The target is a PaaI family thioesterase from Acuticoccus, and the binder is a 77-residue miniprotein.

Target sequence: MLRFPSSLPDDVIDRLTGLEQLRGIASGEFPMPTMLETLGFRLVEATARTVVLVGAPGENALNPMGKIHGGWAASILDSAMGCAVHATLAPGERFATLELKVNLTRALLPGMEPLTATGTLVSRGRRTAVSEAKLVGADGKTYAAGSSTCMILPPEPAR

Starting binder sequence: STLLERLLNMSPDSPELEKFSSKEAREQLAKDVEEKVKKSGLSKKDRSIGRNIIKAIRENPKFSARQMRIKLKFLFQ

Folding the sequences together gives this model.
């Protein structure tokens, strides 16, 4: 059977709720997903309806004009919104992102203080979920905002 | 234990977070963060992040105790 590296072993996915899985990632019981490490942001907290990621954009995230690439902001918001859906999963459930939209509302500069991405569940049905997120600075201002639609995948057949 | 240690070990929903609202508590927290940054062997990037957090603690009244806790966990944990 082909297996890909992941932060969560299959037996953990099958036994724990999504919220328990995310709290394990935030506490260091499970490793961060490699995307978060690559882009320099971390999952810090998870609750039933909200999750919090923190990141500081750096010199490794520049666009050609020397500003922080919009893709960095999109990535931390996508992670926050995906985690907000992940927090709702029953044991064995998975999800896939179907839509991601991000609006960049304030310029991001390399070396600025870390920013907080808070993902919030908007709604969860049996087969779909909608989430949103904001990227906020210590000044209380919004730097980016986004929304996402995810498909909920039922537990895989017994392996 | 320092104010920083108490903050880092605090539950996210703790009512004790309000103790960090005063200007005096913020200044002591900023000093605790300065000391921990000096002792921690952080990378150049992480030391710069630490300095930016310290500045926000001292200068930005909208930087809430909840936000301070989250960003300091990111830096030190």
């Amino acid at each position: 059977m082909l297996r890909f590296p992941s932060s969560l072993p299959d037996d953990v996915i099958d036994r724990l709720t999504g919220l328990e899985q995310l709290r394990g990632i935030a506490s260091g019981e499970f490793p961060m997903p490699t995307m978060l490490e690559t882009l320099g942001f971390r999952l810090v907290e998870a609750t039933a309806r909200t999750v919090v990621l923190v990141g500081a954009p750096g010199e490794n995230a520049l666009n050609p004009m020397g500003k922080i690439h919009g893709g960095w902001a999109a990535s931390i918001l996508d992670s926050a919104m995906g985690c907000a859906v992940h927090a709702t999963l029953a044991p064995g459930e998975r999800f896939a992102t179907l839509e991601l939209k991000v609006n960049l509302t304030r310029a991001l500069l390399p070396g600025m203080e870390p920013l907080t991405a808070t993902g919030t569940l908007v709604s969860r049905g049996r087969r779909t979920a909608v989430s949103e997120a904001k990227l906020v600075g210590a000044d209380g201002k919004t730097y980016a905002a986004g929304s996402s639609t995810c498909m909920i995948l039922p537990p895989e057949p017994a392996r | 234990s320092t104010l920083l240690e108490r903050l880092l070990n605090m539950s996210p929903d703790s009512p004790e977070l309000e103790k960090f609202s005063s200007k005096e508590a913020r200044e002591q927290l900023a000093k605790d963060v300065e000391e921990k940054v000096k002792k921690s062997g952080l990378s150049k990037k992480d030391r710069s992040i630490g300095r930016n957090i310290i500045k926000a603690i001292r200068e930005n009244p909208k930087f809430s105790a909840r936000q301070m806790r989250i960003k300091l966990k990111f830096l030190f944990q």

Every structure and every change in binding described here was computed by a prediction model, and none was measured in the lab.

Trial 1 made two substitutions in helix 5 of the binder, K71R + F74V. K71 formed a salt bridge with the target's E113 and hydrogen-bonded to the backbone of P114, while F74 lay against R42, V54, G55 and P114. The pair came out behind in the prediction, so the start remained the best design so far. The model could not place either new side chain with confidence. Arginine keeps lysine's positive charge, but valine is smaller than phenylalanine and has no ring, so it probably covered less of that patch.

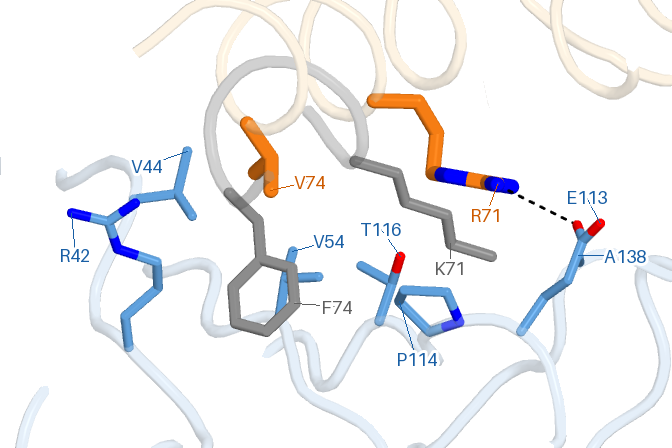
The old side chains in gray and the new ones in orange for K71R + F74V, with the target's R42, V44, V54, E113, P114, T116 and A138 in blue. Throughout, dashed lines are the polar contacts of just the one model drawn; only those that persist from model to model count as bonds in the text.

Trial 2 was I53A + F74I. I53, in helix 4, rested on the target's P114, and F74 covered the same patch as before. The predicted effect was strongly negative, and the start was kept. Neither new residue had a dependable position in the model. Both substitutions removed nonpolar bulk, a likely cost against a largely nonpolar patch, though the trial can't say which one mattered more.

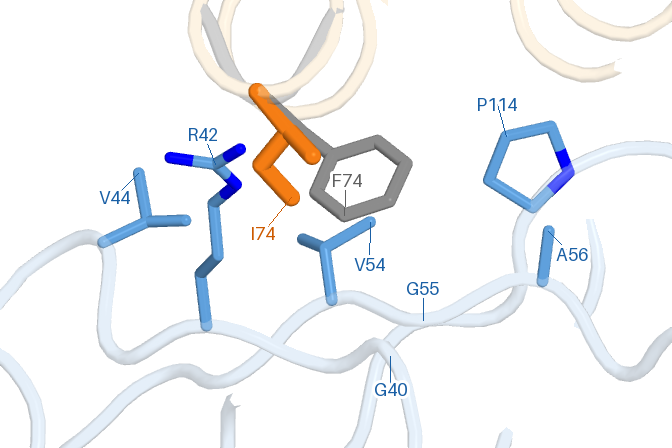
F74I laid onto the earlier design's pose, with the target's G40, R42, V44, V54, G55, A56 and P114.

Trial 3 paired P12H with F74S. P12 sits in a loop of the binder, where it touched the target's E45; F74 was again the large ring near R42 and P114. This design was predicted to bind much more weakly, and the start stayed in place. The model was unsure of its pose, so there are no new contacts to read. Serine is small and polar, which makes it a doubtful substitute for an aromatic ring here.

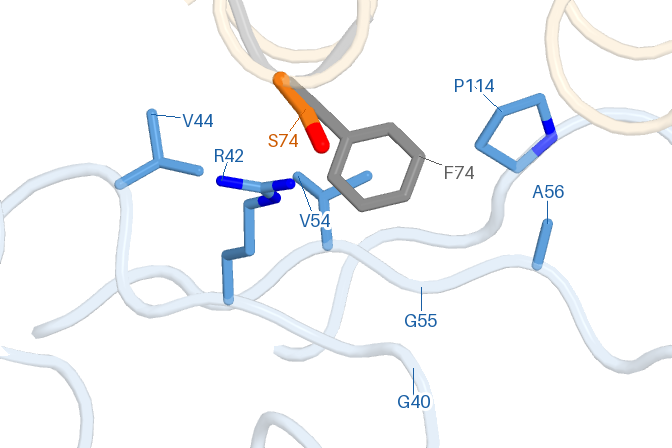
F74S laid onto the earlier design's pose, with the target's G40, R42, V44, V54, G55, A56 and P114.

Trial 4 changed three residues, F63Y + Q67W + K73M. F63, in a loop, packed against the target's A138. Q67, in helix 5, had no lasting contact with the target, and K73, in the same helix, lay along V44. The combination came out behind, and the start was carried forward once more. With no trustworthy pose for the new side chains, the contacts don't explain the result.

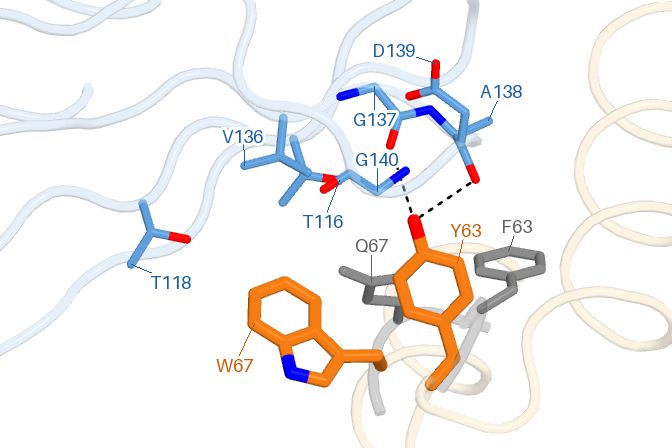
Q67W and F63Y, with the target's T116, T118, V136, G137, A138, D139 and G140.

Trial 5 was K45R + I49V + F63L. K45, in helix 4, only grazed the target's A56 and N60. I49, one turn further along, packed against A56 and P114, and F63 met A138. This one came out far ahead in the prediction and became the best design so far. R45 now hydrogen-bonded to the backbone of the target's A56, V49 kept P114 but gave up A56, and L63 still covered A138. The new hydrogen bond is a plausible part of the gain, but the three substitutions were never separated.

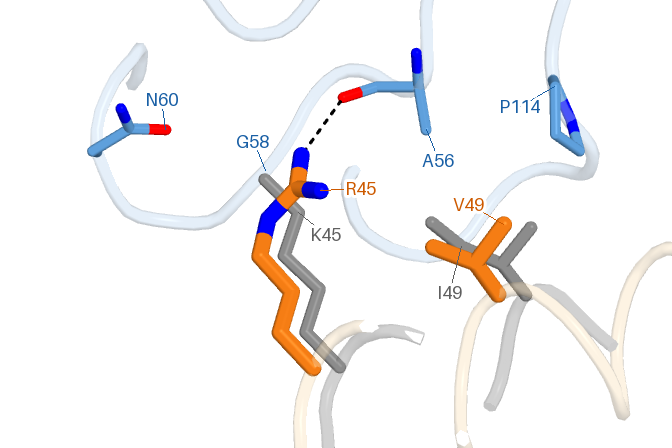
I49V and K45R, with the target's A56, G58, N60 and P114.

Trial 6 took that design and added N52V + F74L. N52, in helix 4, hydrogen-bonded to the backbone of the target's G111 and packed on M112 and E113. F74 packed on R42, V54, G55, A56 and P114, and its own backbone hydrogen-bonded to R42. The predicted effect was negative and large, so the design from trial 5 was kept. The binder shifted on the target: V52 ended up against A138 and D139, L74 held only V54, and V49 and I53 both lost P114. Valine's side chain cannot hydrogen-bond as asparagine's does, which probably helped loosen the fit.

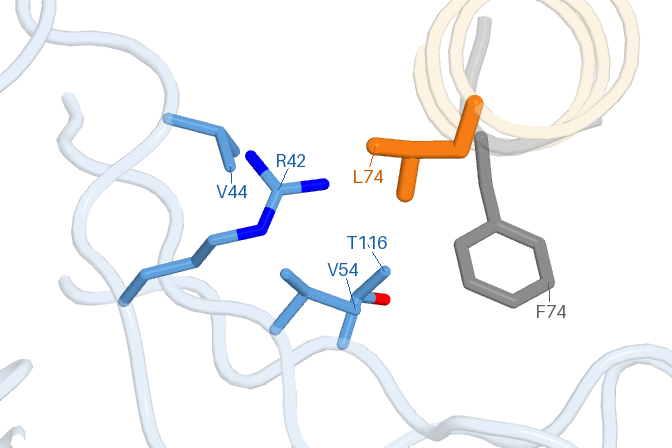
F74L, with the old binder laid onto the new pose and the target's R42, V44, V54 and T116.

Trial 7 tested L7V + N52V + L63V. L7, in helix 1, had no lasting contact with the target; N52 held the backbone of G111, and L63 covered A138. The design was predicted to bind far more weakly, and the best design so far was unchanged. The model settled on no clear position for the new residues. The loss of asparagine's hydrogen bond is again a reasonable suspect, but any of the three could have contributed.

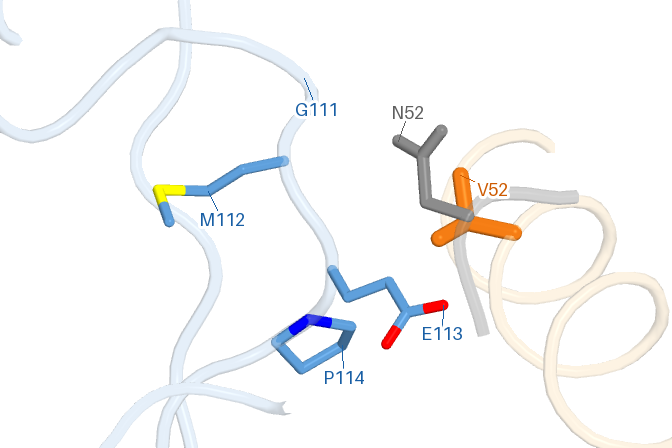
N52V, with the target's G111, M112, E113 and P114.

Trial 8 was P12D + N60Q + K71L. P12 lightly touched the target's E45, N60 packed on A138 from its loop, and K71 had its salt bridge with E113, its hydrogen bond to the backbone of P114 and some contact with A138. The result fell far behind, and the trial 5 design stood. The new pose was too uncertain to interpret. One likely problem is charge, since D12 puts a negative side chain near the negative E45.

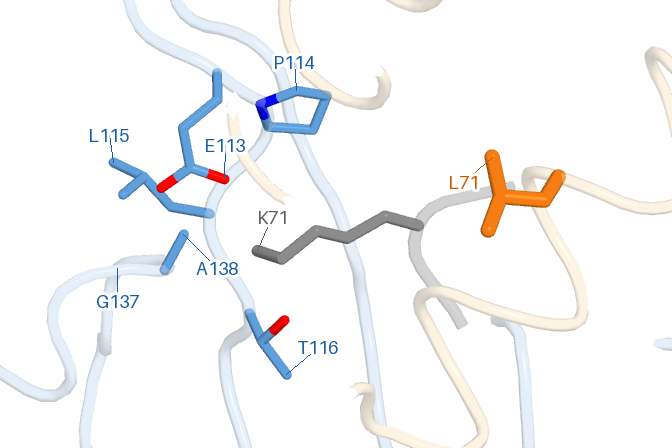
K71L laid onto the earlier design's pose, with the target's E113, P114, L115, T116, G137 and A138.

Trial 9 changed neighbors in helix 5, I70A + K71Q. I70 packed on the target's E45 and V52, and K71 made the contacts just described. The prediction put this design far behind, so it was not carried forward. A70 merely brushed V44, V52 and V54. Q71 kept the hydrogen bond to the backbone of P114 but lost the salt bridge with E113, and the salt bridge between R66 and E45 went as well. Alanine's small side chain probably left the valines poorly covered.

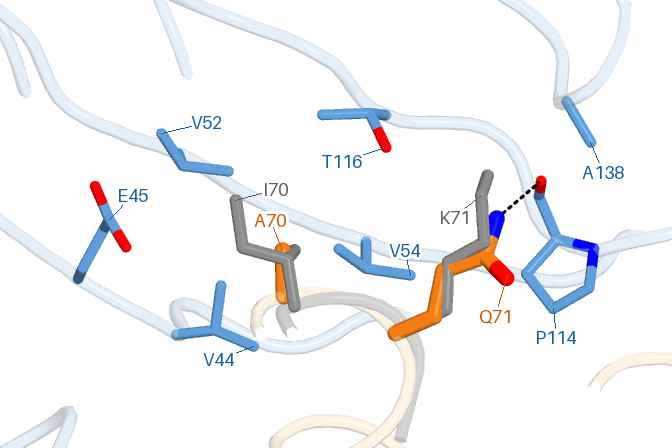
K71Q and I70A, with the target's V44, E45, V52, V54, P114, T116 and A138.

Trial 10 was R45K + N60W + R69W. R45 hydrogen-bonded to the backbone of the target's A56, N60 packed on A138, and R69, in helix 5, formed a salt bridge with E45. The design came out behind, and the best design so far held. K45 kept the hydrogen bond, W60 moved over to D139, and W69 hardly met V44 and E45. Tryptophan carries no charge to pair with E45, a likely cost that new contacts from S48, V49 and N52 to E113 did not make up.

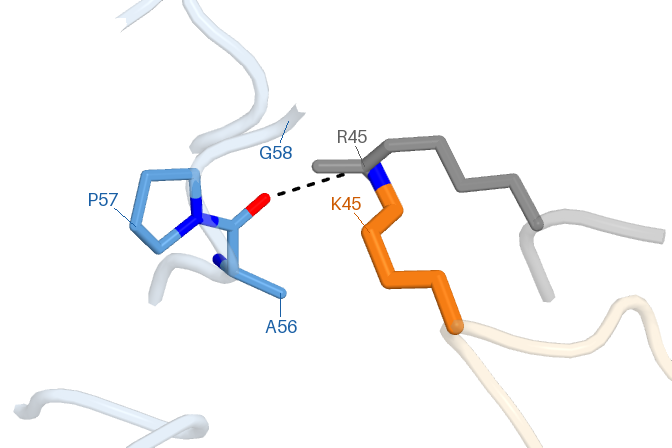
R45K, with the target's A56, P57 and G58.

Trial 11 combined K71S + F74G + Q77E. K71 paired with the target's E113, F74 filled its patch around R42, V54 and P114, and Q77, near the binder's end, hydrogen-bonded to R42 through its backbone. The predicted effect was strongly negative, and nothing was carried forward. The model offered no reliable contacts for the new residues. Glycine has no side chain at all, so the patch under F74 was probably left bare.

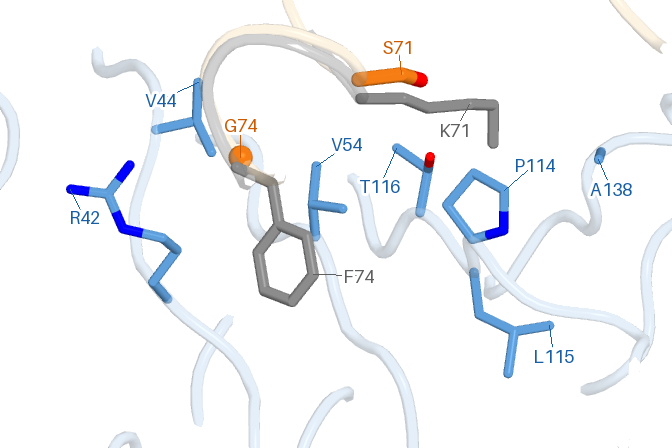
F74G and K71S, with the target's R42, V44, V54, P114, L115, T116 and A138.

Trial 12 was K71L + L72V. K71 still had its salt bridge with the target's E113, its hydrogen bond to the backbone of P114 and its contact with A138, while L72, beside it in helix 5, had no lasting contact. This pair was predicted to bind more tightly and became the best design so far. L71 packed on P114, and V72 still touched nothing steadily. Elsewhere, S48 gained a hydrogen bond to E113 and V49 packed on it, while N60 lost A138. A nonpolar leucine suits a proline, which may have offset the lost charge pair. Since trial 8 had the same K71L, its poor result probably owed more to its other substitutions.

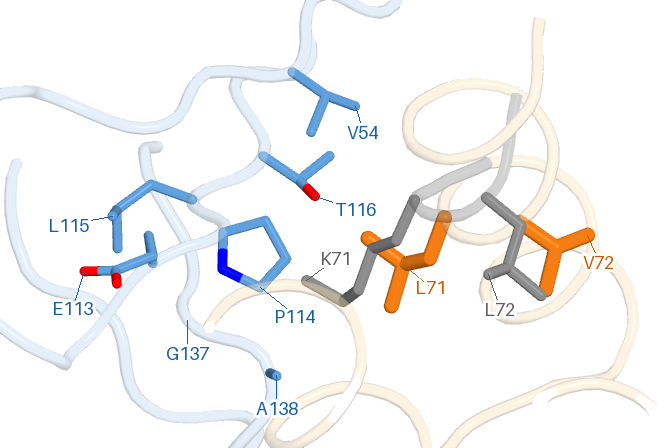
K71L and L72V, with the target's V54, E113, P114, L115, T116, G137 and A138.

Trial 13 added S48T + Q67I to that design. S48, in helix 4, hydrogen-bonded to the target's E113, and Q67 had no steady contact. The result came out behind, so the trial 12 design was kept. T48 packed on G111 and E113 without the hydrogen bond, and I67 still met nothing, although R66 gained a hydrogen bond to T50. The loss of the bond to E113 may be part of the answer.

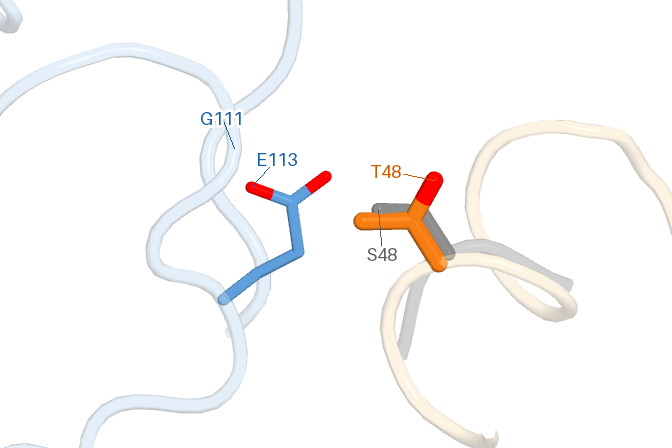
S48T, with the target's G111 and E113.

Trial 14 was L7M + Q28E + R45K. L7 in helix 1 and Q28 in helix 3 had no lasting contact with the target, while R45 hydrogen-bonded to the backbone of A56 and packed on that residue. The design was predicted to bind much more weakly, and the best design so far stayed. No firm pose emerged, so the contacts leave the drop unexplained.

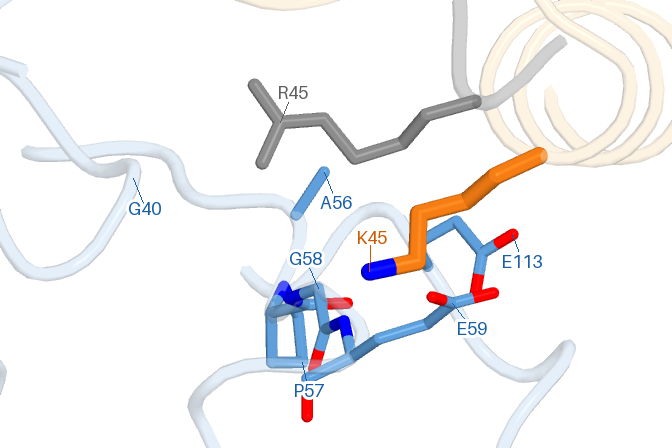
R45K laid onto the earlier design's pose, with the target's G40, A56, P57, G58, E59 and E113.

Trial 15 brought together P12N + S48L + R69G. P12 touched the target's E45, S48 hydrogen-bonded to E113, and R69 formed a salt bridge with E45. The design fell far behind and was dropped. The new side chains could not be placed with confidence. Leucine cannot make serine's hydrogen bond and glycine cannot make arginine's salt bridge, so polar contacts were probably lost at two glutamates.

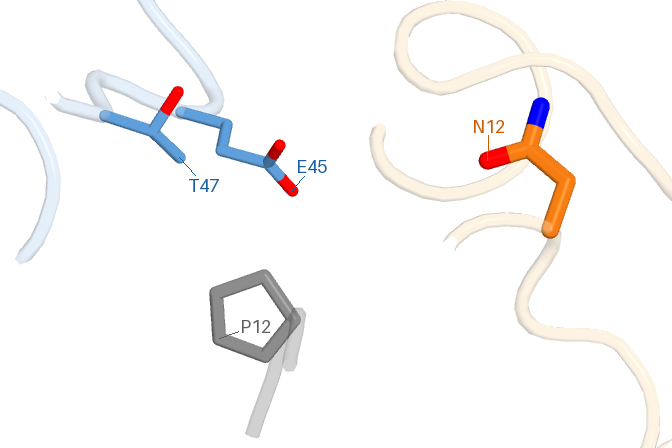
P12N laid onto the earlier design's pose, with the target's E45 and T47.

Trial 16 was L42M + Q67I, two positions, one in a loop and one in helix 5, with no steady target contact. The pair came out behind, leaving the trial 12 design in front. Neither new residue reached the target, and R66 again picked up a hydrogen bond to T50. Nothing in the contacts accounts for the loss.

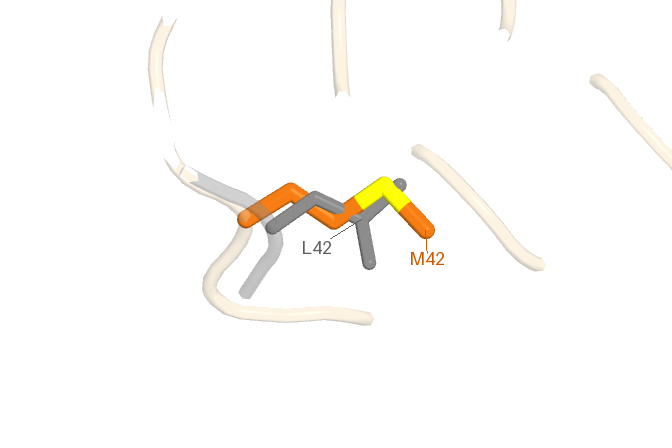
L42M, with no target residue close enough to be drawn.

Trial 17 was N52S + R66K + L71N. N52 hydrogen-bonded to the backbone of the target's G111 and E113, R66 formed a salt bridge with E45, and L71 packed on P114. The predicted effect was negative and large, and the best design so far was retained. S52 only skimmed G111 and E113, K66 had no steady contact, and N71 barely met P114 and T116. S48 also lost its hydrogen bond to E113. The shorter serine and the polar asparagine probably suited their spots less well, but the damage can't be divided among the three.

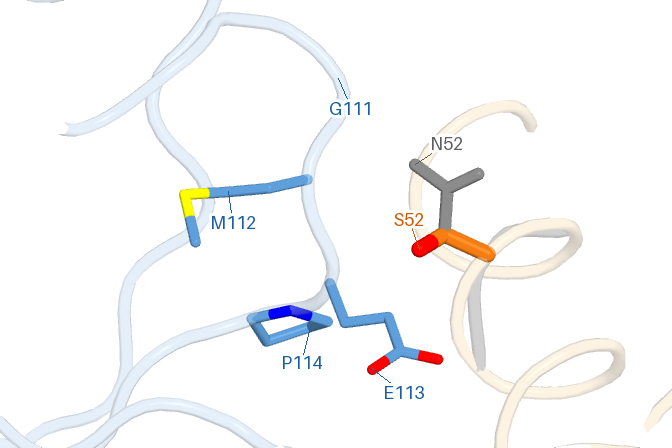
N52S, with the old binder laid onto the new pose and the target's G111, M112, E113 and P114.

Trial 18 tested S48F + R66N + I70T. S48 hydrogen-bonded to the target's E113, R66 paired with E45, and I70 packed on V44, E45 and V52. The design came out far behind, and the trial 12 design remained the best. F48 packed on G111 and E113 without a hydrogen bond, N66 had no steady contact, and T70 kept only V44 and V52. F74 lost its backbone hydrogen bond to R42 and its packing on P114. Asparagine is uncharged, so the salt bridge with E45 could not survive.

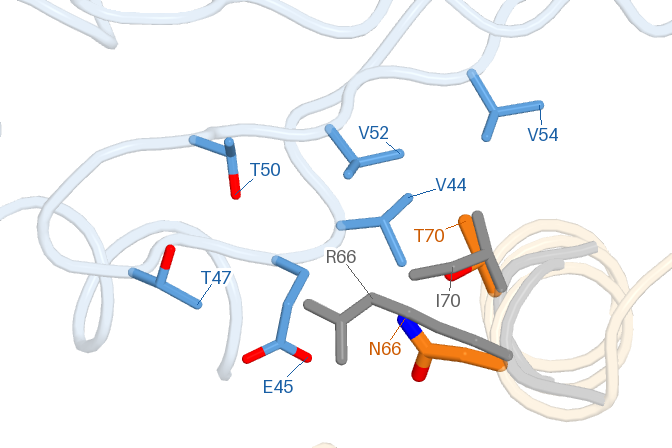
I70T and R66N, with the target's V44, E45, T47, T50, V52 and V54.

The best design overall was therefore the one from trial 12, carrying K45R, I49V, F63L, K71L and L72V, and it was predicted to bind far more tightly than the start.

Final binder sequence: STLLERLLNMSPDSPELEKFSSKEAREQLAKDVEEKVKKSGLSKRDRSVGRNIIKAIRENPKLSARQMRILVKFLFQ

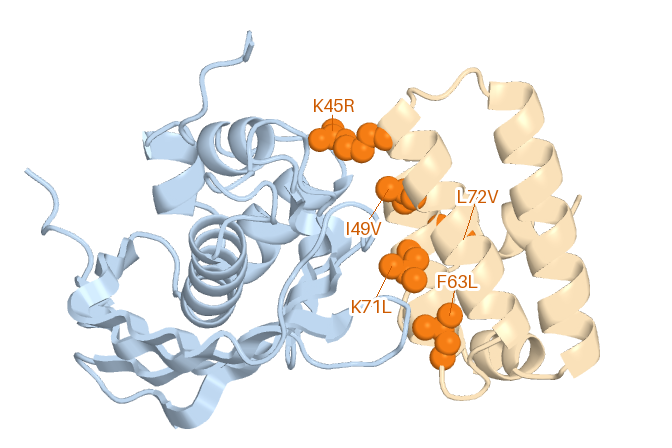
The whole final complex, with the target in pale blue, the binder in pale orange and the side chains that differ from the start as orange spheres.

So what does this target want from a binder? The predictions favor a large aromatic residue at position 74, over the patch formed by R42, V44, V54, G55, A56 and P114. Valine, isoleucine, serine, leucine and glycine all lost there, though always alongside other substitutions. Position 70 seems to want a full-sized nonpolar side chain against V44, E45 and V52, since alanine and threonine both came with large losses. I53 adds nonpolar contact with P114.

The target's E45 favors positive charge, supplied by R66 and R69. Designs that replaced either arginine fell behind, even with lysine at 66. P12 also touches E45, and histidine, aspartate and asparagine there all appeared in losing combinations; an acid looks especially risky.

Around G111 and E113, the predictions favor small polar side chains that can hydrogen-bond: asparagine at 52 and serine at 48. Valine and serine at 52 lost, as did threonine, leucine and phenylalanine at 48, again in company. Arginine at 45 reaches the backbone of the target's A56. Lysine could make that bond too, so the preference for arginine is less certain.

Position 71 is subtler. Lysine's salt bridge with E113 looked valuable, yet leucine against P114 was part of a better design, while arginine, glutamine, serine and asparagine appeared only in losing ones. Leucine at 63 and valine at 49 came with the large gain of trial 5, but their own shares are unknown. Avoid shrinking the nonpolar contacts, removing the charges that face E45, or assuming that a position without target contacts is free to change: L42M + Q67I touched nothing and still fell behind.